Antibody Fv variants against a Methanobacterium AsnC/Lrp protein

The target was an AsnC/Lrp transcription regulator ligand binding domain-containing protein from Methanobacterium, possibly a single domain of the full protein.

Target sequence: MSSEEVKENIKLLQERFKSIADITVSYDRYDIIVYNYDEVEDISKFIKEETTIKSWTVLKTKVNPNTEFDWI

Starting Fv: VH: QVQLVQSGAEVKKPGSSVKVSCKASGYNFRKHWISWVRQAPGQGLEWMGRIIPGYEVTNYAQKFQGRVTITADKSTSTAYMELSSLRSEDTAVYYCARYRDGQKPSGGSDYWGQGTTVTVSS VL: QSVLTQPPSASGTPGQRVTISCSGSSSNFGSSFVNWYQQLPGTAPKLLIYDDDKRPRGVPDRFSGSKSGTSASLAISGLQSEDEADYYCAAGDNSDDATVFGGGIKLTVL

A model of the two together, with the target as the first chain:
Amino acid sequence: MSSEEVKENIKLLQERFKSIADITVSYDRYDIIVYNYDEVEDISKFIKEETTIKSWTVLKTKVNPNTEFDWI
Amino acid sequence: QVQLVQSGAEVKKPGSSVKVSCKASGYNFRKHWISWVRQAPGQGLEWMGRIIPGYEVTNYAQKFQGRVTITADKSTSTAYMELSSLRSEDTAVYYCARYRDGQKPSGGSDYWGQGTTVTVSS
Amino acid sequence: QSVLTQPPSASGTPGQRVTISCSGSSSNFGSSFVNWYQQLPGTAPKLLIYDDDKRPRGVPDRFSGSKSGTSASLAISGLQSEDEADYYCAAGDNSDDATVFGGGIKLTVL
């Protein structure tokens, strides 16, 4: 998977879904970190129908980045 | 320089809990996954779980699900692993290790703590 | 739980080339890079090879790694007595979102 393809997939997901806090990619696996599970089914449907992503997982954070500026 | 310093050796009775600390320095603690890996005497390495401190997101090995809790204190740059309902087979050296690439849970671990010996005996 | 398979031991003499094998599956080697660790007696593991075939700074080029399909290899050329150690392969596994290790191989230098 090309680095440009990965960047585009990350951009598509982050622009579409408010609950996504961050996306990290290793090999061909996307770890999608979310603030809540409100959009998980919609995220999965979008990935399957609109992207080239084959392997992903959704992980929930309890951290609010607006109160922890130093690490975004 | 990157360094992981772990708490000292522990002797525990069966049925109790142990909490091992891992103080990180020399890098952005929030941005790297930290794994916990144990090694029973004469045995191989066994992955227990990991945390990314900035998001406080954890993954646990299925074998330890329900008995292990991995946490992080961002203010002290310290990760913790707590293992409950200890048995004699939990006797091992427990290591923390930082993933080499920040926020990649599948990358190699380039820095390891010195290990913490936990002995569970009746 | 997924595991990586390594032979339990290997041996060689100084100056020889030895190859240490590791077998995985599609859920780990097919979806993750393979890493190798060296563990000297009484010490923590040390990253020896990462991302299938790359060496961290400070690791001699006589250590090399490769992966093909569900098989990975660590080669040590110009074997030295200080290479006597346990060697572990490791990879991520997408079936359970975990890291898996091989059982380890004790390398003896005769």

The site consisted mostly of strand residues (A21, D22, T24, V25, S26, R29, D31, I33, S55, T57, L59, K60 and T61), with Y27, V63, P65, E68 and D70 in loops. Residues were numbered sequentially along each chain, without an antibody numbering scheme. All structures and binding outcomes here were predicted by computation, and none came from an experiment.

Mutant 1. Heavy-chain S106L was expected to reduce affinity relative to the starting Fv, the first incumbent. It replaced a small hydroxyl side chain in CDR-H3 with a larger hydrophobic one. Neither Fv could be placed reliably on the target, so no contact explained the result.

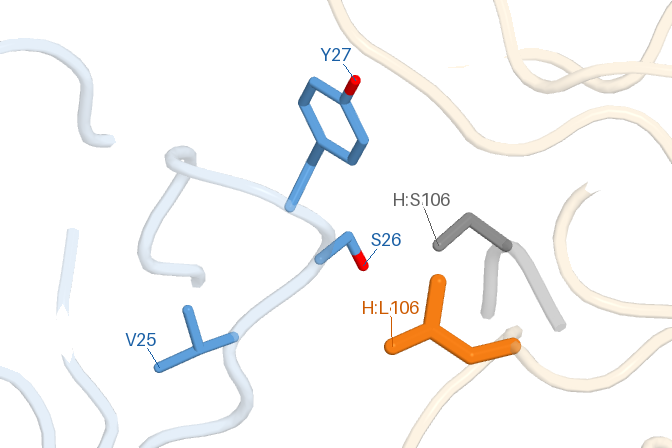
Heavy-chain S106L near target V25, S26 and Y27, with the earlier Fv overlaid on the mutant's pose, the old side chain gray, the new one orange and target residues blue. The close-ups each come from a single predicted structure, whose polar contacts are dashed; the text follows the consensus of the predictions, so the two can differ.

Mutant 2. Light-chain N94A was predicted to lower affinity. Alanine removed an amide capable of hydrogen bonding from CDR-L3, but the binding mode remained too uncertain to identify a lost partner.

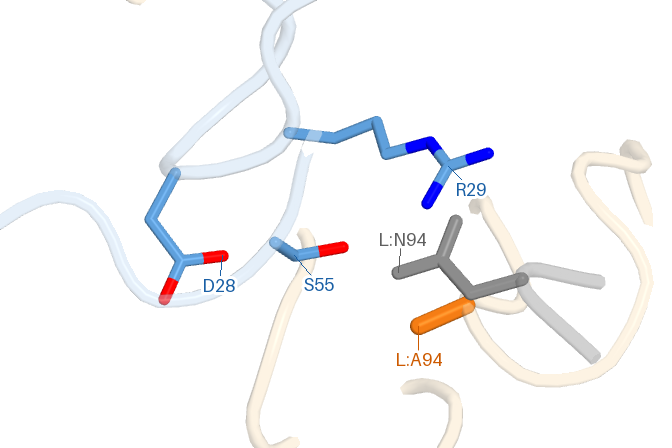
Light-chain N94A with target D28, R29 and S55.

Mutant 3. With heavy-chain K104N, expected affinity fell. This CDR-H3 side chain became shorter and lost its positive charge. Without a dependable model of either complex, the cause stayed open.

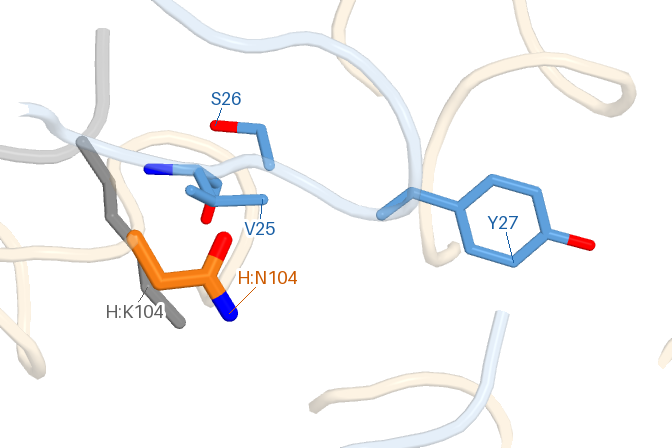
Heavy-chain K104N beside target V25, S26 and Y27.

Mutant 4. Heavy-chain E56F was expected to weaken binding. An aromatic ring took the place of a carboxylate in CDR-H2, and the Fv's position on the target was still unresolved.

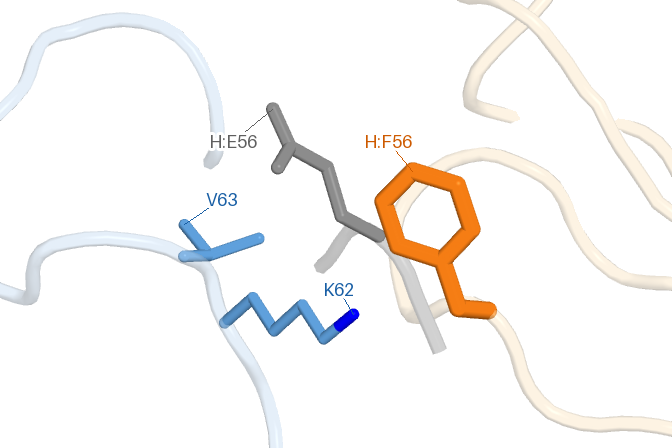
Heavy-chain E56F with target K62 and V63.

Mutant 5. Heavy-chain Y55T+P105V reduced predicted affinity. CDR-H2 lost an aromatic ring while CDR-H3 lost proline's backbone constraint. Their effects could not be separated, and no trustworthy interface emerged.

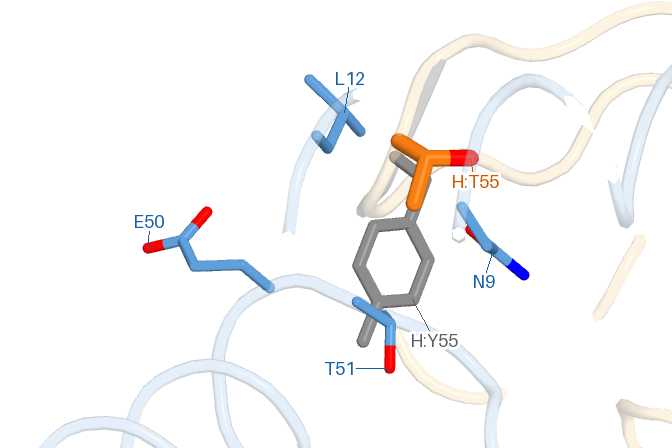
Heavy-chain Y55T with target N9, L12, E50 and T51, the earlier Fv overlaid on the mutant's pose.

Mutant 6. For light-chain F33L, the prediction was reduced affinity. Leucine kept this CDR-L1 position hydrophobic but gave up the flat ring, which may have mattered, although the placement was too doubtful to tell. The starting Fv remained the incumbent.

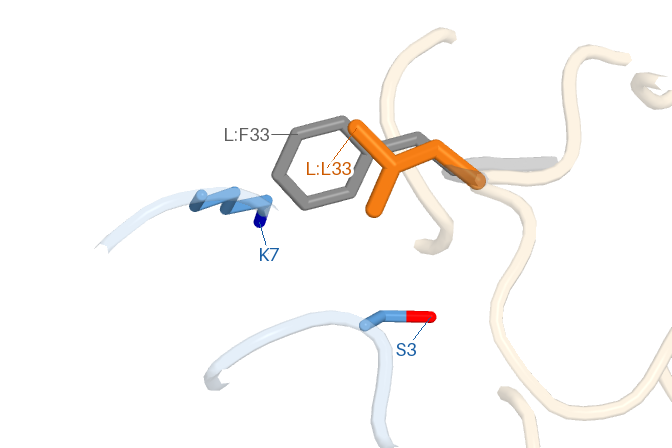
Light-chain F33L with target S3 and K7, the earlier Fv superimposed on the mutant's pose.

Mutant 7. Heavy-chain I52L was expected to enhance affinity. The Fv now took a well-defined position on the target, with L52 in CDR-H2 just grazing target I33. So faint a contact seemed an incomplete explanation. Leucine branches farther from the backbone than isoleucine, which may have let the loop settle against the strands. This mutant became the incumbent.

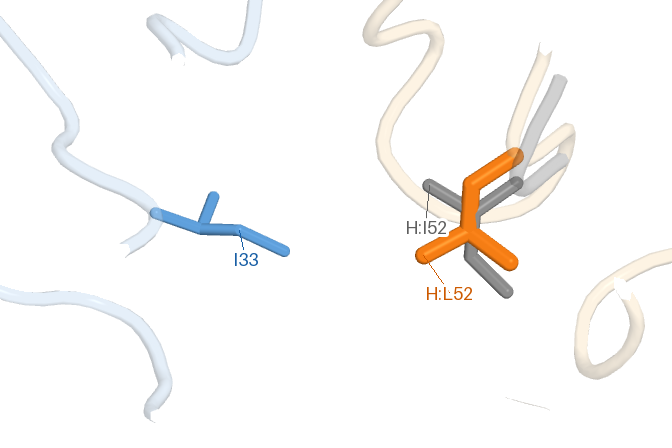
Heavy-chain I52L next to target I33.

Mutant 8. Heavy-chain L52I+Y55F was expected to reduce affinity sharply. In the incumbent, heavy-chain Y55 lay against target D22, I33 and T61, hydrogen bonded to D22 and made a backbone hydrogen bond to T61. Phenylalanine removed its hydroxyl, while L52I undid the preceding change beside I33, and the binding mode became uncertain again. Because the reversion alone would have been unfavorable, the hydroxyl's value could not be judged. Both mutations were dropped.

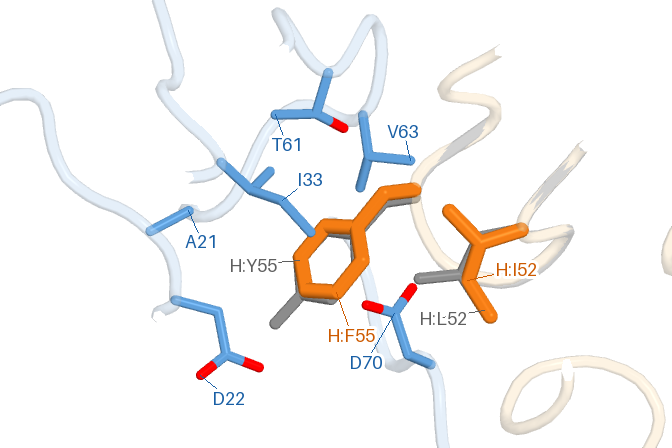
Heavy-chain L52I+Y55F overlaid on the earlier design's pose, with target A21, D22, I33, T61, V63 and D70.

Mutant 9. Light-chain G30I lowered expected affinity. The CDR-L1 glycine had brushed target Y27, whereas the mutant had no reliable placement. A branched side chain may have crowded that spot or restricted a backbone shape available to glycine. G30 stayed.

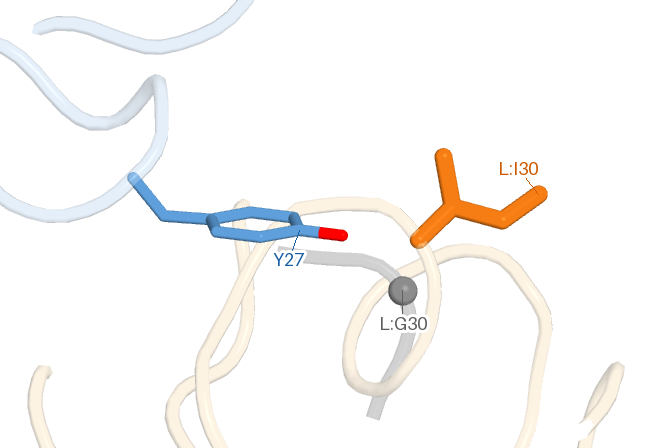
Light-chain G30I beside target Y27.

Mutant 10. Heavy-chain K31E brought a large drop in predicted affinity. The CDR-H1 lysine had rested against target W71, and after the charge reversal the complex was poorly defined. Target E68 and D70 made this stretch acidic, so repulsion of the new glutamate was a plausible cause. The incumbent was unchanged.

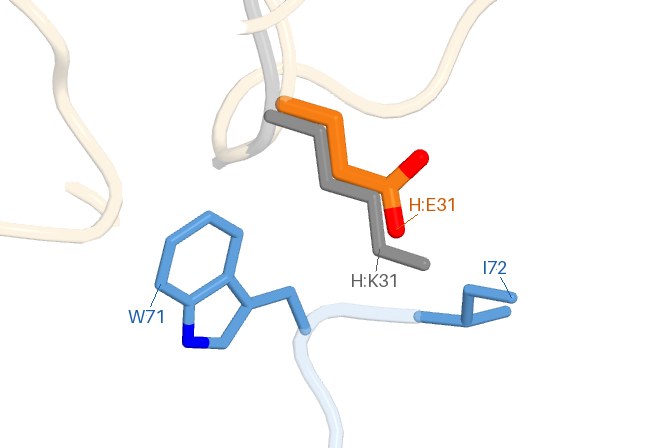
Heavy-chain K31E with target W71 and I72.

Mutant 11. Heavy-chain S109L + light-chain F29I was predicted to enhance affinity. Position 109 in CDR-H3 had no persistent target contact before or after, and the CDR-L1 mutation gave up a glancing touch on target Y27. Elsewhere, heavy-chain S106 gained a hydrogen bond to target S26, and light-chain N94 gained packing and a backbone hydrogen bond with target R29. In exchange, the heavy chain lost R50's salt bridge to target D31, Q103's hydrogen bond to target D22 and P105's packing against target S26. The benefit thus appeared indirect, perhaps through repositioned loops, and neither mutation could be credited alone. Both were carried forward.

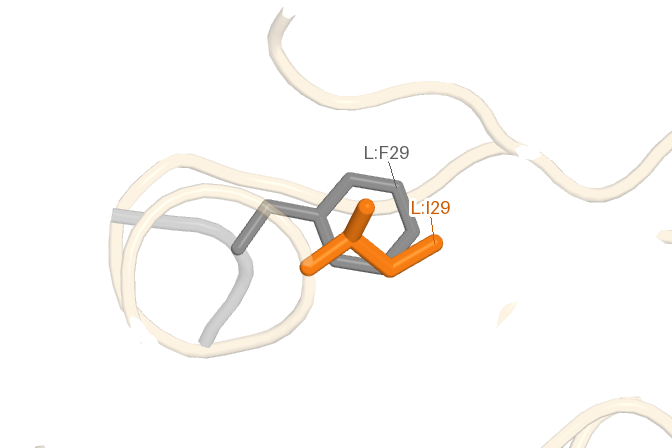
Light-chain F29I, with no target residue near enough to draw.

Mutant 12. Light-chain D97L was expected to reduce affinity greatly. The CDR-L3 aspartate had formed a salt bridge with target R29 and both hydrogen bonded to and packed against target T57, despite sitting near the like-charged target D31. Leucine still touched R29 and T57 but made neither polar interaction, and heavy-chain Q103 lost its packing against target W71. Those losses apparently outweighed any relief from repulsion, and D97 was retained.

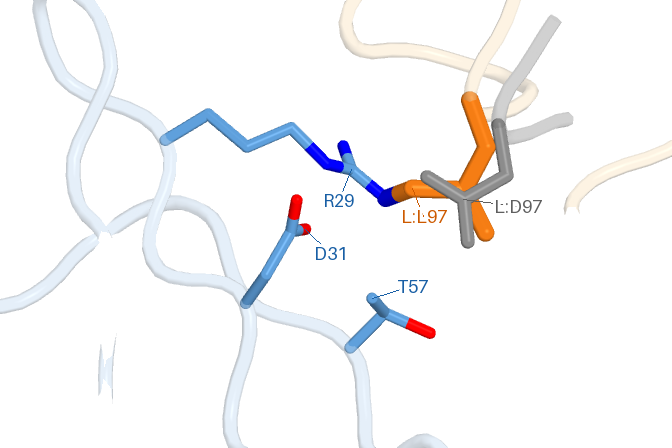
Light-chain D97L among target R29, D31 and T57.

Mutant 13. Light-chain D96L enhanced expected affinity. Neither side chain at this CDR-L3 position engaged the target consistently. Packing was lost from heavy-chain K31 and Q103 to target W71, and from heavy-chain K104 to target V25, so the contacts did not explain the gain. Removing a negative charge might have suited a target that was acidic overall. This mutant became the incumbent.

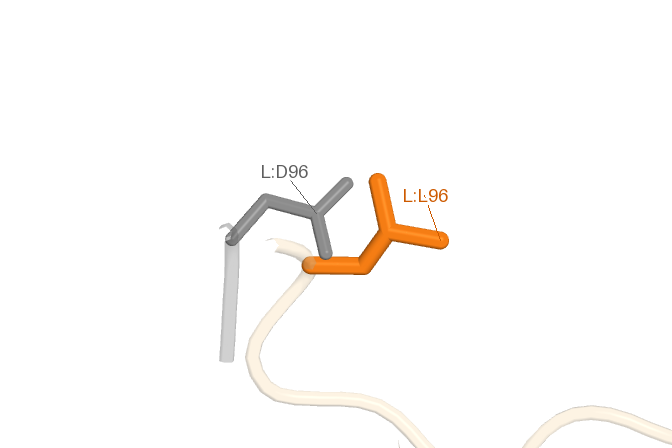
Light-chain D96L, with no target residue within drawing range.

Mutant 14. For heavy-chain E56F + light-chain D97Y, much lower affinity was predicted. Heavy-chain E56 had leaned on target V63, and light-chain D97 had paired with target R29. With both acids replaced by aromatics, the Fv no longer had a credible placement. Losing the salt bridge fitted mutant 12, but E56F had also been unfavorable in the starting Fv, so either could have contributed. Neither was kept.

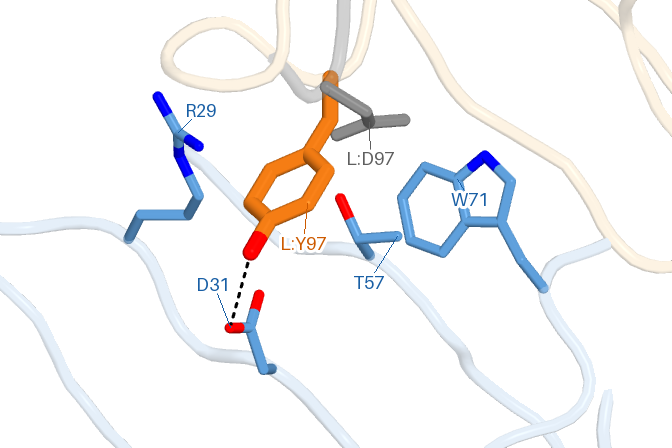
Light-chain D97Y with target R29, D31, T57 and W71.

Mutant 15. Heavy-chain E56Y + light-chain N94Q was expected to reduce affinity substantially. The tyrosine packed against target K62, whereas glutamate had met V63. The glutamine kept the backbone hydrogen bond to target R29 and added hydrogen bonds to target D28 and S55, but no longer packed against R29. Heavy-chain V57 also lost contact with target I33, and heavy-chain K104 lost its hydrogen bond to the backbone of target V25. The larger side chains may have made new contacts at the cost of overall fit, though their separate roles were unresolved. The incumbent stood.

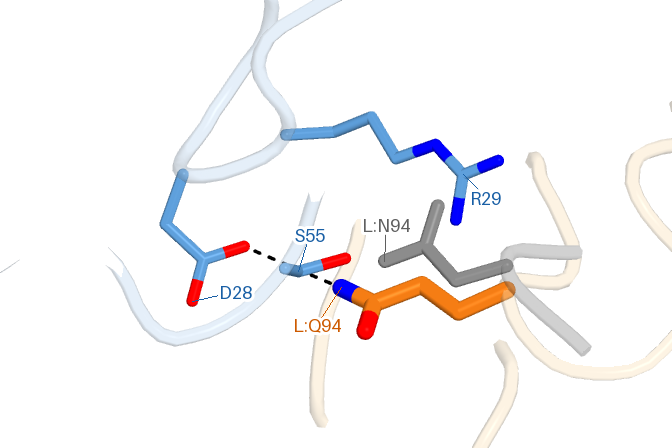
Light-chain N94Q with target D28, R29 and S55.

The best design overall was mutant 13, carrying heavy-chain I52L+S109L and light-chain F29I+D96L. It had a confidently modelled interface and was expected to bind far more strongly than the starting Fv.

Final Fv: VH: QVQLVQSGAEVKKPGSSVKVSCKASGYNFRKHWISWVRQAPGQGLEWMGRILPGYEVTNYAQKFQGRVTITADKSTSTAYMELSSLRSEDTAVYYCARYRDGQKPSGGLDYWGQGTTVTVSS VL: QSVLTQPPSASGTPGQRVTISCSGSSSNIGSSFVNWYQQLPGTAPKLLIYDDDKRPRGVPDRFSGSKSGTSASLAISGLQSEDEADYYCAAGDNSLDATVFGGGIKLTVL

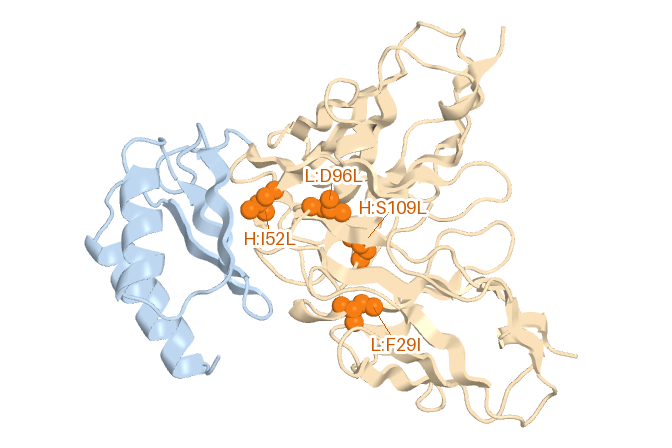
The final complex, with the target pale blue, the Fv pale orange and side chains that differ from the start as orange spheres.

The predictions favored a binder that covered the target's hydrophobic strand residues and matched the charges around them. On the heavy chain, aromatic W33 covered target L59, compact V57 met I33, L59 and T61, and E56 lay against V63. Heavy-chain Y55 combined packing against target D22, I33, T61 and P65 with hydrogen bonds to D22 and T61. Basic heavy-chain R30 and framework K74 paired with target D70 and E68, respectively, while polar K104 and S106 hydrogen bonded to the target's V25 backbone and S26. On the light chain, aromatic F33 met target Y27, and N94 and acidic D97 held target R29. Of these Fv positions, heavy-chain R30, W33, V57 and K74 were never varied, so their roles rested on modelled contacts alone.

The favored mutations placed aliphatic side chains at positions with little or no target contact, most clearly leucine at heavy-chain 52 and light-chain 96, although this did not extend to light-chain G30. The predictions argued against removing the acid at light-chain 97, introducing one at heavy-chain 31 or, less conclusively, putting aromatics at heavy-chain 56. They also favored leaving heavy-chain K104 and S106 and light-chain F33 and N94 intact.